The target is gliding motility protein GldC from Bacteroidota, or possibly one domain of it: MKTSEINFKVTVDENHLPIKIEWSAPDSGEQSECKSVMISLWDAKENNTLRIDLWTKEMTVDEMKKFFHQNIMTLTDTYVRATNDNTTADAVRTFFAQVGKDIGVLK

The starting binder is an antibody Fv: VH: QVQLVQSGAEVKKPGASVKVSCKAFGYTFNNQAMHWVRQAPGQGLEWVGWINFFNGNTNYAQKFQGRVTMTRDTSISTAYMELSRLRSDDTAVYYCAREKEFHMYRLIWGQGTMVTVSS VL: DIQMTQSPSSVSASVGDRVTIACRASESVEFALNWYQQRPGKAPQLLIYAADNLDSGVPSRFSGSGSGTDFTLTINSLQPEDFATYYCQQLYSTPSTFGGGTKLEIK

Backbone model:
């Protein structure tokens, strides 16, 4: 049995607004800064989704639009791997391809 | 730091089967999928399918449906691809590939396994 | 299935030239587009992942751009070691598909 850690550090200003978000995975040797983090947790006790959604003051509106769109696409990939439900995934992808054009992250 | 090491070259006759292995070393979680891709001599790259390590779910390209079987052994972080009823046009280098942890679409490739099908 | 069309199929260029290779998808693949370099007798090597991200150790003369259906690999100041065949790959939907390749010959 082996335990691996994935850590986030959030620095806030005097108004409790995030100004720096750092992440690390010590066992992989990776660490870096990011402008936003979106974490979804399935809490087995509550049988419900918990979210941690943060972004720093440096995150632009355009960056958030791209991040949002990429999140939907990549979460859909994860859904397929977990469920093998390609029909639902294709519907999501088709709809969000148009959304990507509408919000300006796709040309 | 993830490394994929594949089994050695194989020579087979038409009608036989071949089973190629791909063992992952380094930082991995078994919630990810392993892709299999092949390349015939002088030809382009062709996706064969993928297998999810966690649940064993597979997705095969239609061309290989019914002839390919992908399996995995999570205890040794190893994926397998078996191709049956081999034909001469199955002669190719077979690669495994998987995403690097944390980096979507950033594929790490095995060294390849040459499979030669000849009379 | 999403078809990936590369152009040109081959190109001859001189050391120092700028070379542009195009990859066009039959339907949107969003940002899920990789570029590979394959030298004769060698395995393919990842150059660019997710449309525009250089893999570790890839020289900065390589760059990727595009989203949706139209993607470009650019090689600035071509070097002798860049003689190879280049492939694009979409990872947006199954089956994953590759372009037919572009053979780059250096004169």
């Amino acid at each position: 049995m082996k335990t691996s850690e994935i850590n986030f550090k959030v620095t806030v200003d005097e108004n409790h607004l995030p100004i720096k978000i750092e992440w690390s995975a010590p066992d992989s040797g990776e660490q870096s800064e990011c402008k936003s983090v979106m974490i979804s947790l399935w809490d087995a006790k509550e049988n419900n989704t918990l979210r941690i959604d943060l972004w720093t003051k440096e995150m632009t509106v355009d960056e958030m639009k791209k991040f949002f769109h990429q999140n939907i696409m990549t979460l859909t990939d994860t859904y397929v791997r977990a469920t093998n439900d390609n029909t639902t995934a294709d519907a999501v992808r088709t709809f969000f391809a148009q959304v990507g054009k509408d919000i300006g992250v796709l040309k | 730091q993830v490394q994929l090491v594949q089994s050695g070259a194989e020579v087979k006759k038409p009608g036989a089967s071949v089973k190629v292995s791909c063992k992952a070393f380094g930082y991995t979680f078994n919630n990810q999928a392993m892709h299999w891709v092949r390349q015939a001599p002088g030809q382009g790259l062709e996706w064969v399918g993928w297998i999810n390590f966690f649940n064993g779910n597979t997705n095969y390209a239609q061309k290989f449906q019914g002839r390919v079987t992908m399996t995995r052994d999570t205890s040794i972080s190893t994926a397998y691809m078996e191709l049956s009823r081999l034909r001469s046009d199955d002669t190719a280098v077979y690669y495994c590939a998987r995403e690097k942890e944390f980096h979507m679409y950033r594929l790490i490739w095995g060294q390849g396994t040459m499979v030669t099908v000849s009379s | 299935d999403i078809q990936m069309t590369q152009s040109p199929s081959s190109v001859s260029a001189s050391v120092g030239d700028r070379v542009t290779i195009a990859c066009r998808a039959s339907e949107s693949v969003e940002f899920a587009l990789n570029w590979y370099q394959q030298r004769p007798g060698k395995a393919p090597q990842l150059l660019i992942y997710a449309a525009d991200n250089l893999d570790s150790g890839v020289p900065s003369r390589f760059s990727g751009s595009g989203s949706g259906t139209d993607f470009t690999l650019t090689i600035n100041s071509l070097q002798p070691e860049d003689f190879a065949t280049y492939y694009c790959q979409q990872l947006y939907s199954t089956p994953s598909t590759f372009g037919g390749g572009t053979k780059l010959e250096i004169k």

Residues are numbered sequentially along each chain, not by an antibody scheme. All structures and binding outcomes here are computed, and none comes from an experiment.

The site is largely helical, with strands and loops alongside. Heavy-chain CDR-H3 meets target Ile6, Trp23, Ala25 and Glu30 and reaches a helix at target Thr74 and Asp77. Asparagines in CDR-H2 gather at the end of that helix, around target Arg81, Ala82 and Asn84, while CDR-H1 lies by target Ser4, Asp27 and Ser28. The light chain covers target His69, Gln70, Met73, Arg93 and Leu106. Each candidate is made from the best design so far, the incumbent, and compared with it.

The first candidate carries heavy-chain E101R in CDR-H3, where the glutamate only grazes target Glu30. The edit is predicted to impair binding severely. No reliable placement of the antibody emerges, so contacts cannot explain the result. Arginine might seem suited to an acidic neighbor, but its length or reversed charge may disturb the loop. The starting design is kept.

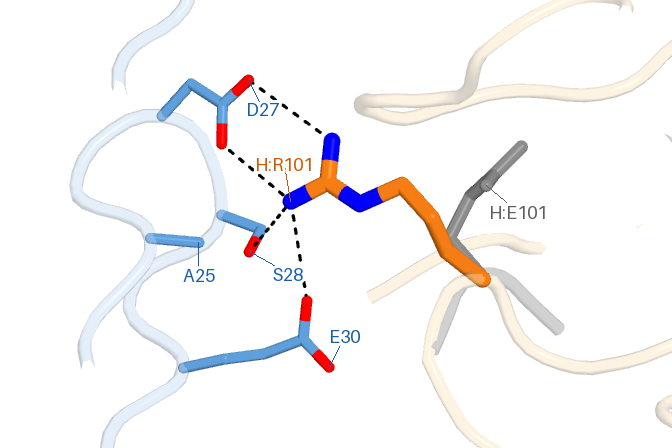
Heavy-chain E101R near target Asp27, Ser28 and Glu30, with the old side chain gray, the new one orange and target residues blue. In every panel, a dashed line is a polar contact in that particular model; some don't hold up in repeat predictions, and the text doesn't count them.

Light-chain F31H changes a CDR-L1 phenylalanine that rests against target Gln70. The calculation strongly disfavors it, and it is dropped. The modelled complex is again too uncertain to read, though a smaller, more polar ring plausibly covers this helix surface less well.

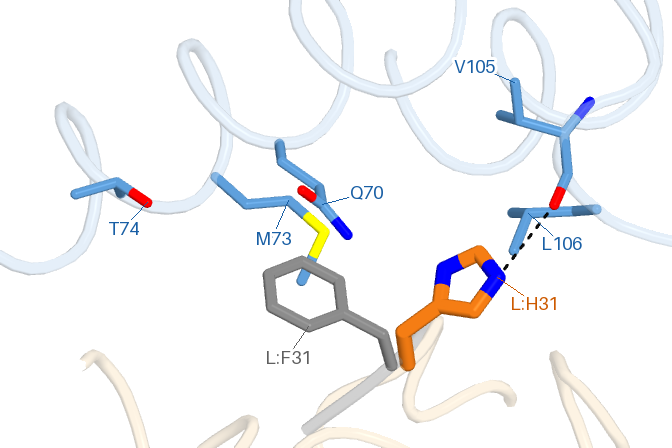
Light-chain F31H beside target Gln70, Met73 and Leu106.

One position earlier, light-chain E30A removes a glutamate that hydrogen-bonds to target His69 and lies against that residue, Met73 and Leu106. This edit is predicted to improve binding, and the candidate becomes the incumbent. Alanine keeps only the contact with target Leu106. A likely reading is that holding a carboxylate beside nonpolar side chains costs more in lost hydration than its hydrogen bond repays.

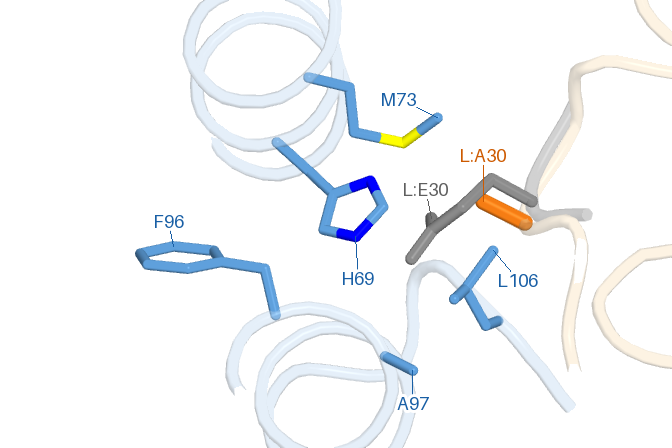
Light-chain E30A among target His69, Met73 and Leu106.

In CDR-L3, light-chain Y92F takes the hydroxyl from a tyrosine that contacts target Met73 and Arg93, bonding to the latter through both backbone and side chain. Predicted binding is essentially unchanged, so tyrosine stays. Phenylalanine preserves the packing and its own backbone bond but loses the side-chain bond. Elsewhere, heavy-chain Thr28, Asn57 and Glu101 gain hydrogen bonds as heavy-chain Tyr27 loses contact. The hydroxyl appears dispensable, although these shifts could mask a cost.

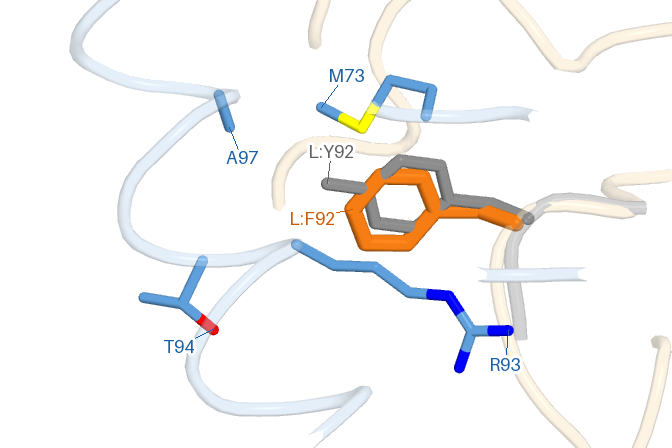
Light-chain Y92F with target Met73 and Arg93.

Heavy-chain N55Y replaces a CDR-H2 asparagine that hydrogen-bonds to the backbone of target Arg81. The candidate is disfavored by the calculation and set aside. Tyrosine finds no lasting contact, and new bonds from heavy-chain Asn57 to target Arg81 and Asn84 do not make up the difference. The helix end probably suits a short amide better than a bulky ring.

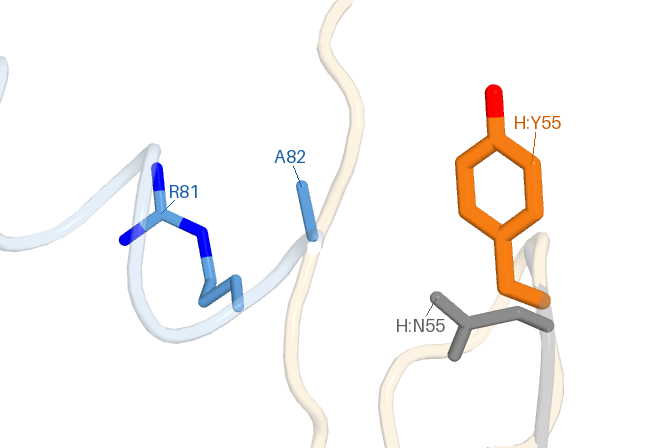
Heavy-chain N55Y near target Arg81 and Ala82.

Light-chain F31L alters the phenylalanine that, in the incumbent, touches target Gln70 and Met73. The edit is predicted to impair binding and is not retained. Leucine contacts target Lys66, Gln70 and Leu106 but leaves Met73, and heavy-chain Tyr105 loses its bond to target Asp77. Hydrophobicity alone seems insufficient here, and a flat ring may matter.

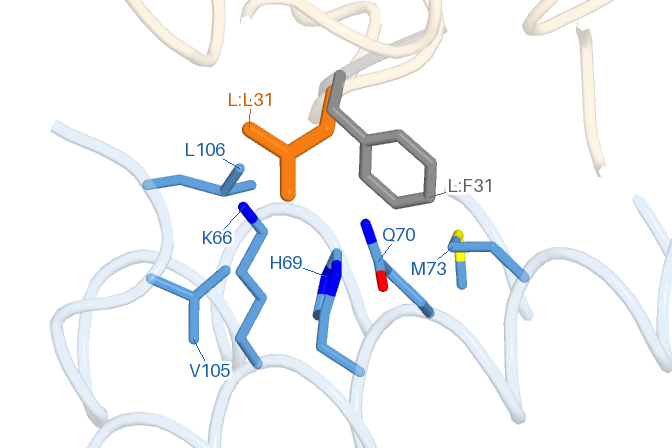
Light-chain F31L among target Lys66, Gln70, Met73 and Leu106.

Light-chain S28N enlarges a CDR-L1 serine that just brushes target Ala97 and Leu106. The calculation has no real preference, and the incumbent stands. Asparagine settles against target Ala97, but this contact is presumably too peripheral to count for much.

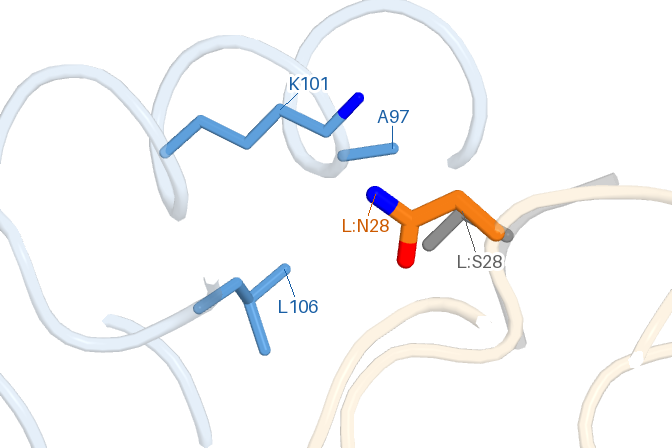
Light-chain S28N near target Ala97, Lys101 and Leu106.

In CDR-H1, heavy-chain Q32Y replaces a glutamine in marginal contact with target Arg81. Binding is predicted to stay about level, and the edit is left behind. Tyrosine makes no persistent contact of its own. Heavy-chain Phe102 gains contact with target Glu30, while heavy-chain Tyr27 leaves target Asp27 and Ser28. The added ring apparently has no surface to cover.

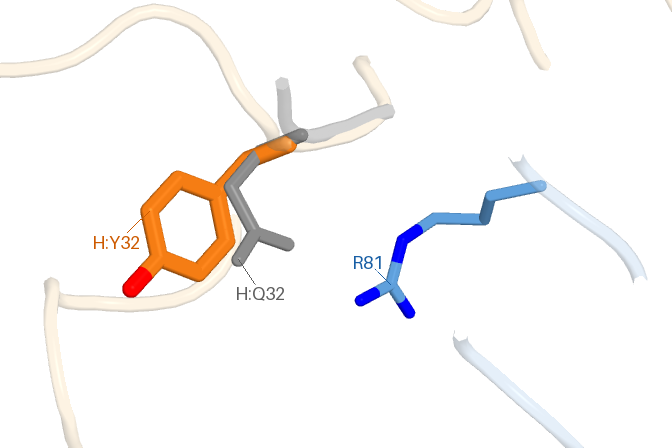
Heavy-chain Q32Y beside target Arg81.

Light-chain F31R puts arginine in place of the ring lying against target Gln70 and Met73. A large loss of binding is predicted, and phenylalanine remains. No trustworthy arrangement is available to inspect. By inference, a flexible, charged side chain is a poor substitute for an aromatic ring on this partly nonpolar patch.

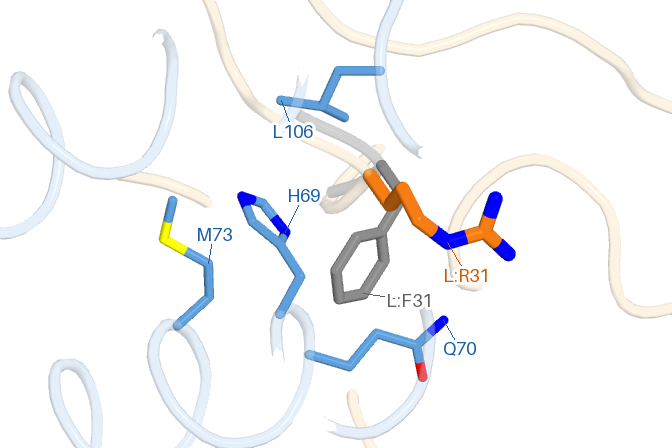
Light-chain F31R with target His69, Gln70, Met73 and Leu106.

Light-chain F31H now recurs with alanine at light-chain position 30, replacing the same contacts with target Gln70 and Met73. The calculation disfavors it, and the incumbent holds. Histidine touches target Lys66 and Val105 instead. The penalty is plain here and was large in the starting background, suggesting that this small polar ring fits poorly with either neighbor.

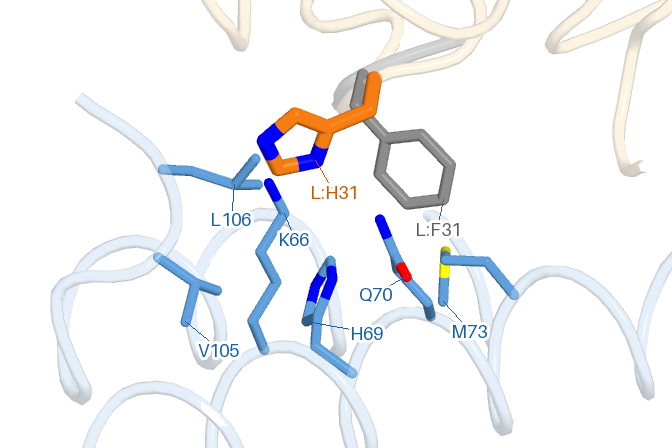
Light-chain F31H among target Lys66, Gln70, Met73 and Val105.

Heavy-chain T58Y changes a CDR-H2 threonine that skims target Asn84. The predicted effect is neutral, so threonine is kept. Tyrosine engages that residue no more closely, although heavy-chain Asn57 gains a bond to the backbone of target Arg81. The position probably offers a side chain little access to the target.

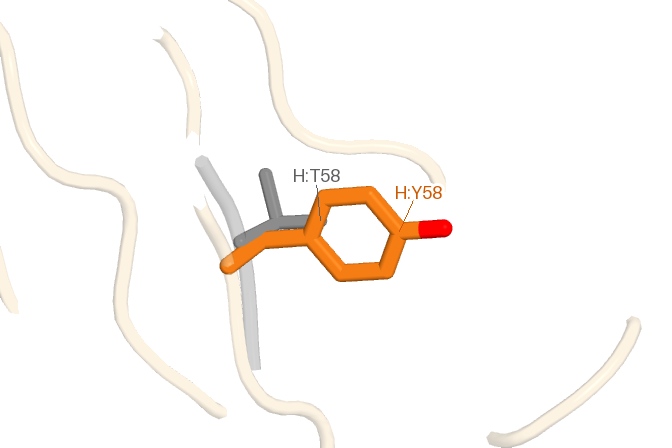
Heavy-chain T58Y, with no target residue near enough to be drawn.

Light-chain F31Y adds a hydroxyl to the ring that meets target Gln70 and Met73. This candidate is computed to bind about as well as the incumbent and does not replace it. Tyrosine contacts target Lys66, His69, Gln70 and Leu106 and hydrogen-bonds to that histidine. Set beside leucine, histidine and arginine, it suggests that a six-membered aromatic ring is the useful feature, with no net benefit from the hydroxyl.

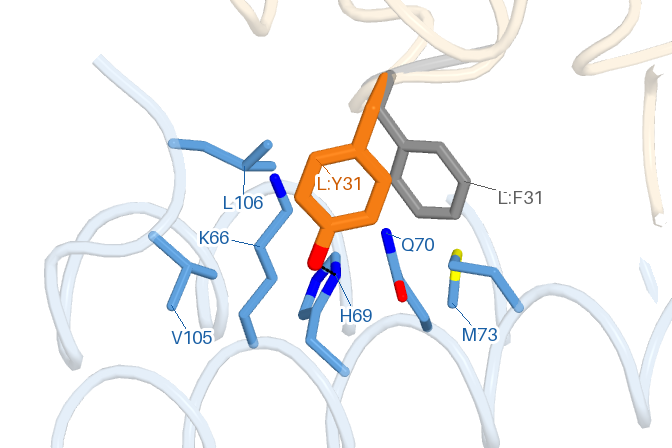
Light-chain F31Y among target Lys66, His69, Gln70 and Leu106.

Light-chain S28M lengthens the serine at the fringe of target Ala97 and Leu106. Predicted binding hardly moves, and serine stays. Methionine reaches target Ala97 and Lys101. As with asparagine, more contact brings no advantage, perhaps because an exposed side chain gives up as much in freedom as it gains in packing.

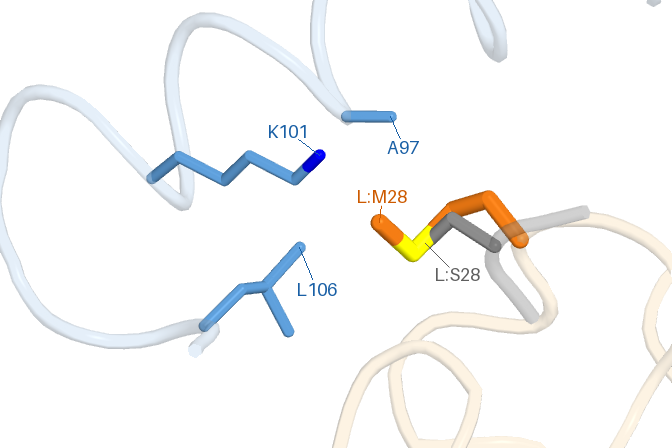
Light-chain S28M near target Ala97 and Lys101.

Heavy-chain N55E substitutes glutamate for the asparagine bonded to the backbone of target Arg81. It is predicted to impair binding and is discarded. Glutamate only grazes target Arg81 and Ala82, though the backbone of heavy-chain Asn31 gains a bond to that arginine. A carboxylate cannot donate a hydrogen bond to a backbone carbonyl. Together with the tyrosine result, this points to a need for a compact donor.

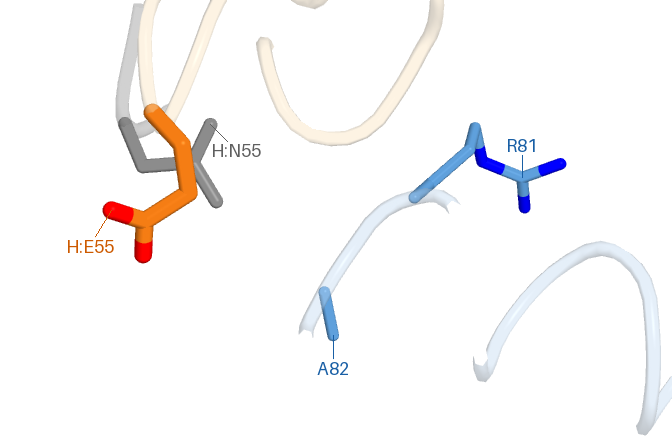
Heavy-chain N55E beside target Arg81 and Ala82.

In CDR-H3, heavy-chain M104P replaces a methionine lying across target Gln70 and Thr74. The calculation favors the edit, which joins light-chain E30A in the incumbent. Proline touches only target Thr74. Heavy-chain Thr28 and Glu101 gain bonds to target Ser28, and heavy-chain Asn57 to the backbone of target Arg81, while heavy-chain Tyr27 loses its contacts. The same shifts accompany the neutral light-chain Y92F, so they are unlikely to be the whole explanation. Proline restricts the backbone and may hold the loop in a suitable shape.

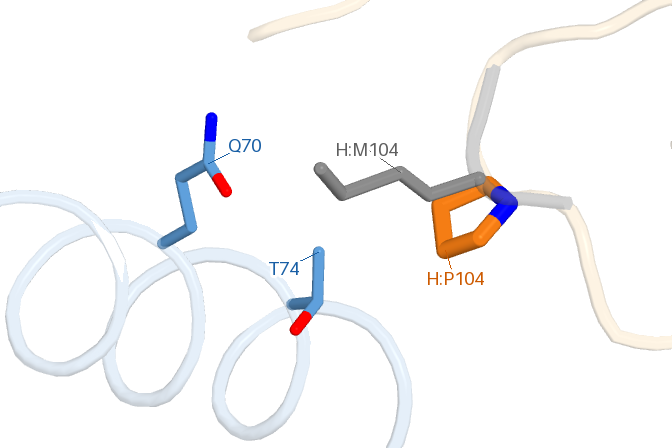
Heavy-chain M104P with target Gln70 and Thr74.

Light-chain P95Y replaces a CDR-L3 proline that has no consistent contact with the target. Binding is predicted to improve, and the edit is carried forward. Tyrosine itself only brushes target Asn86, but heavy-chain Asn52 now rests against target Arg81, and heavy-chain Asn59 bonds to target Asn84 and Asn86. The benefit is probably indirect: this part of CDR-L3 usually adjoins the heavy chain, where a new side chain or freer backbone could reposition CDR-H2.

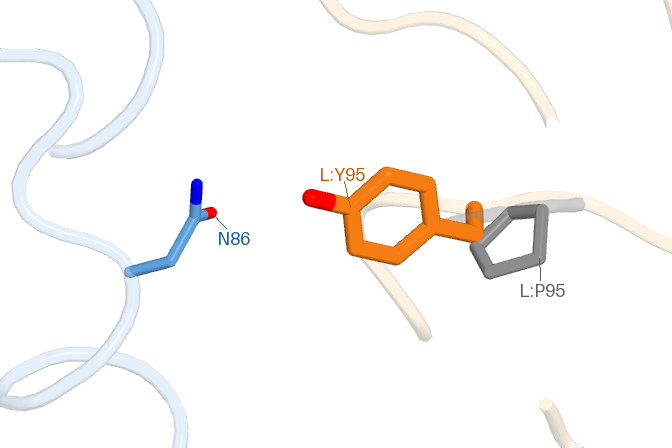
Light-chain P95Y near target Asn86.

Heavy-chain N52D puts a negative charge on the CDR-H2 residue resting against target Arg81. The calculation rates the candidate about equal to the incumbent, which is retained. Aspartate keeps the contact and adds a salt bridge, and the backbone of heavy-chain Asn31 also bonds to the arginine. However, heavy-chain Asn55 loses its bond to the backbone of target Ala82. That loss and the cost of desolvating the charges may cancel the gain.

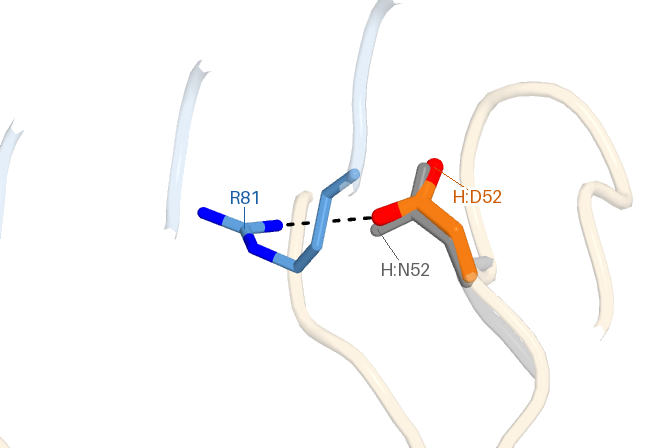
Heavy-chain N52D beside target Arg81.

Heavy-chain H103Y exchanges a CDR-H3 histidine that hydrogen-bonds to target Glu30. No appreciable change in binding is predicted, and histidine stays. Tyrosine bonds to the same glutamate and also leans against it. Either ring seems able to supply the donor that this carboxylate accepts.

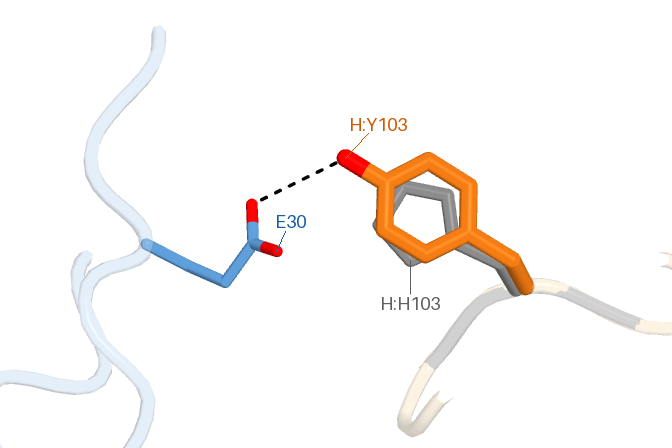
Heavy-chain H103Y beside target Glu30.

The best design overall combines heavy-chain M104P with light-chain E30A + P95Y: VH: QVQLVQSGAEVKKPGASVKVSCKAFGYTFNNQAMHWVRQAPGQGLEWVGWINFFNGNTNYAQKFQGRVTMTRDTSISTAYMELSRLRSDDTAVYYCAREKEFHPYRLIWGQGTMVTVSS VL: DIQMTQSPSSVSASVGDRVTIACRASESVAFALNWYQQRPGKAPQLLIYAADNLDSGVPSRFSGSGSGTDFTLTINSLQPEDFATYYCQQLYSTYSTFGGGTKLEIK

It is strongly favored over the starting design by the calculation, and its interface is modelled with confidence.

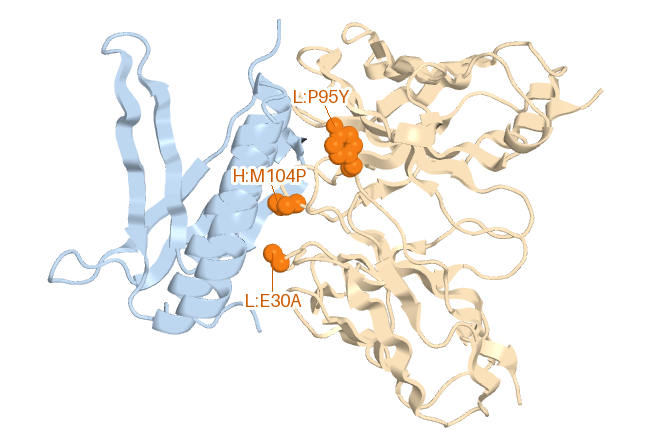
The whole final complex, with the target pale blue, the binder pale orange and the side chains that differ from the start as orange spheres.

On the target patch around Lys66, Gln70, Met73 and Leu106, the predictions favor a small nonpolar residue over glutamate at light-chain position 30, and phenylalanine or tyrosine at light-chain position 31. Leucine, histidine and arginine are to be avoided at the latter. Light-chain position 92 covers target Met73 and Arg93 with either tyrosine or phenylalanine.

In CDR-H3, the predictions favor glutamate over arginine at heavy-chain position 101, accept histidine or tyrosine at 103, and prefer proline to methionine at 104. Heavy-chain Phe102 covers target Ile6, Trp23 and Ala25, and heavy-chain Tyr105 bonds to target Asp77, though neither is varied here. Along target Arg81 to Asn86, the modelled hydrogen bonds come from short amides at heavy-chain positions 55, 57 and 59, apparently supported by tyrosine at light-chain position 95. Tyrosine and glutamate are both disfavored at heavy-chain position 55.

Larger side chains at light-chain position 28 or heavy-chain positions 32 and 58 bring no predicted gain, nor does a salt bridge from heavy-chain position 52. What the predictions favor is uncharged, aromatic cover for the nonpolar patch, compact hydrogen-bond donors at the helix end, and loop residues that appear to hold those groups in place.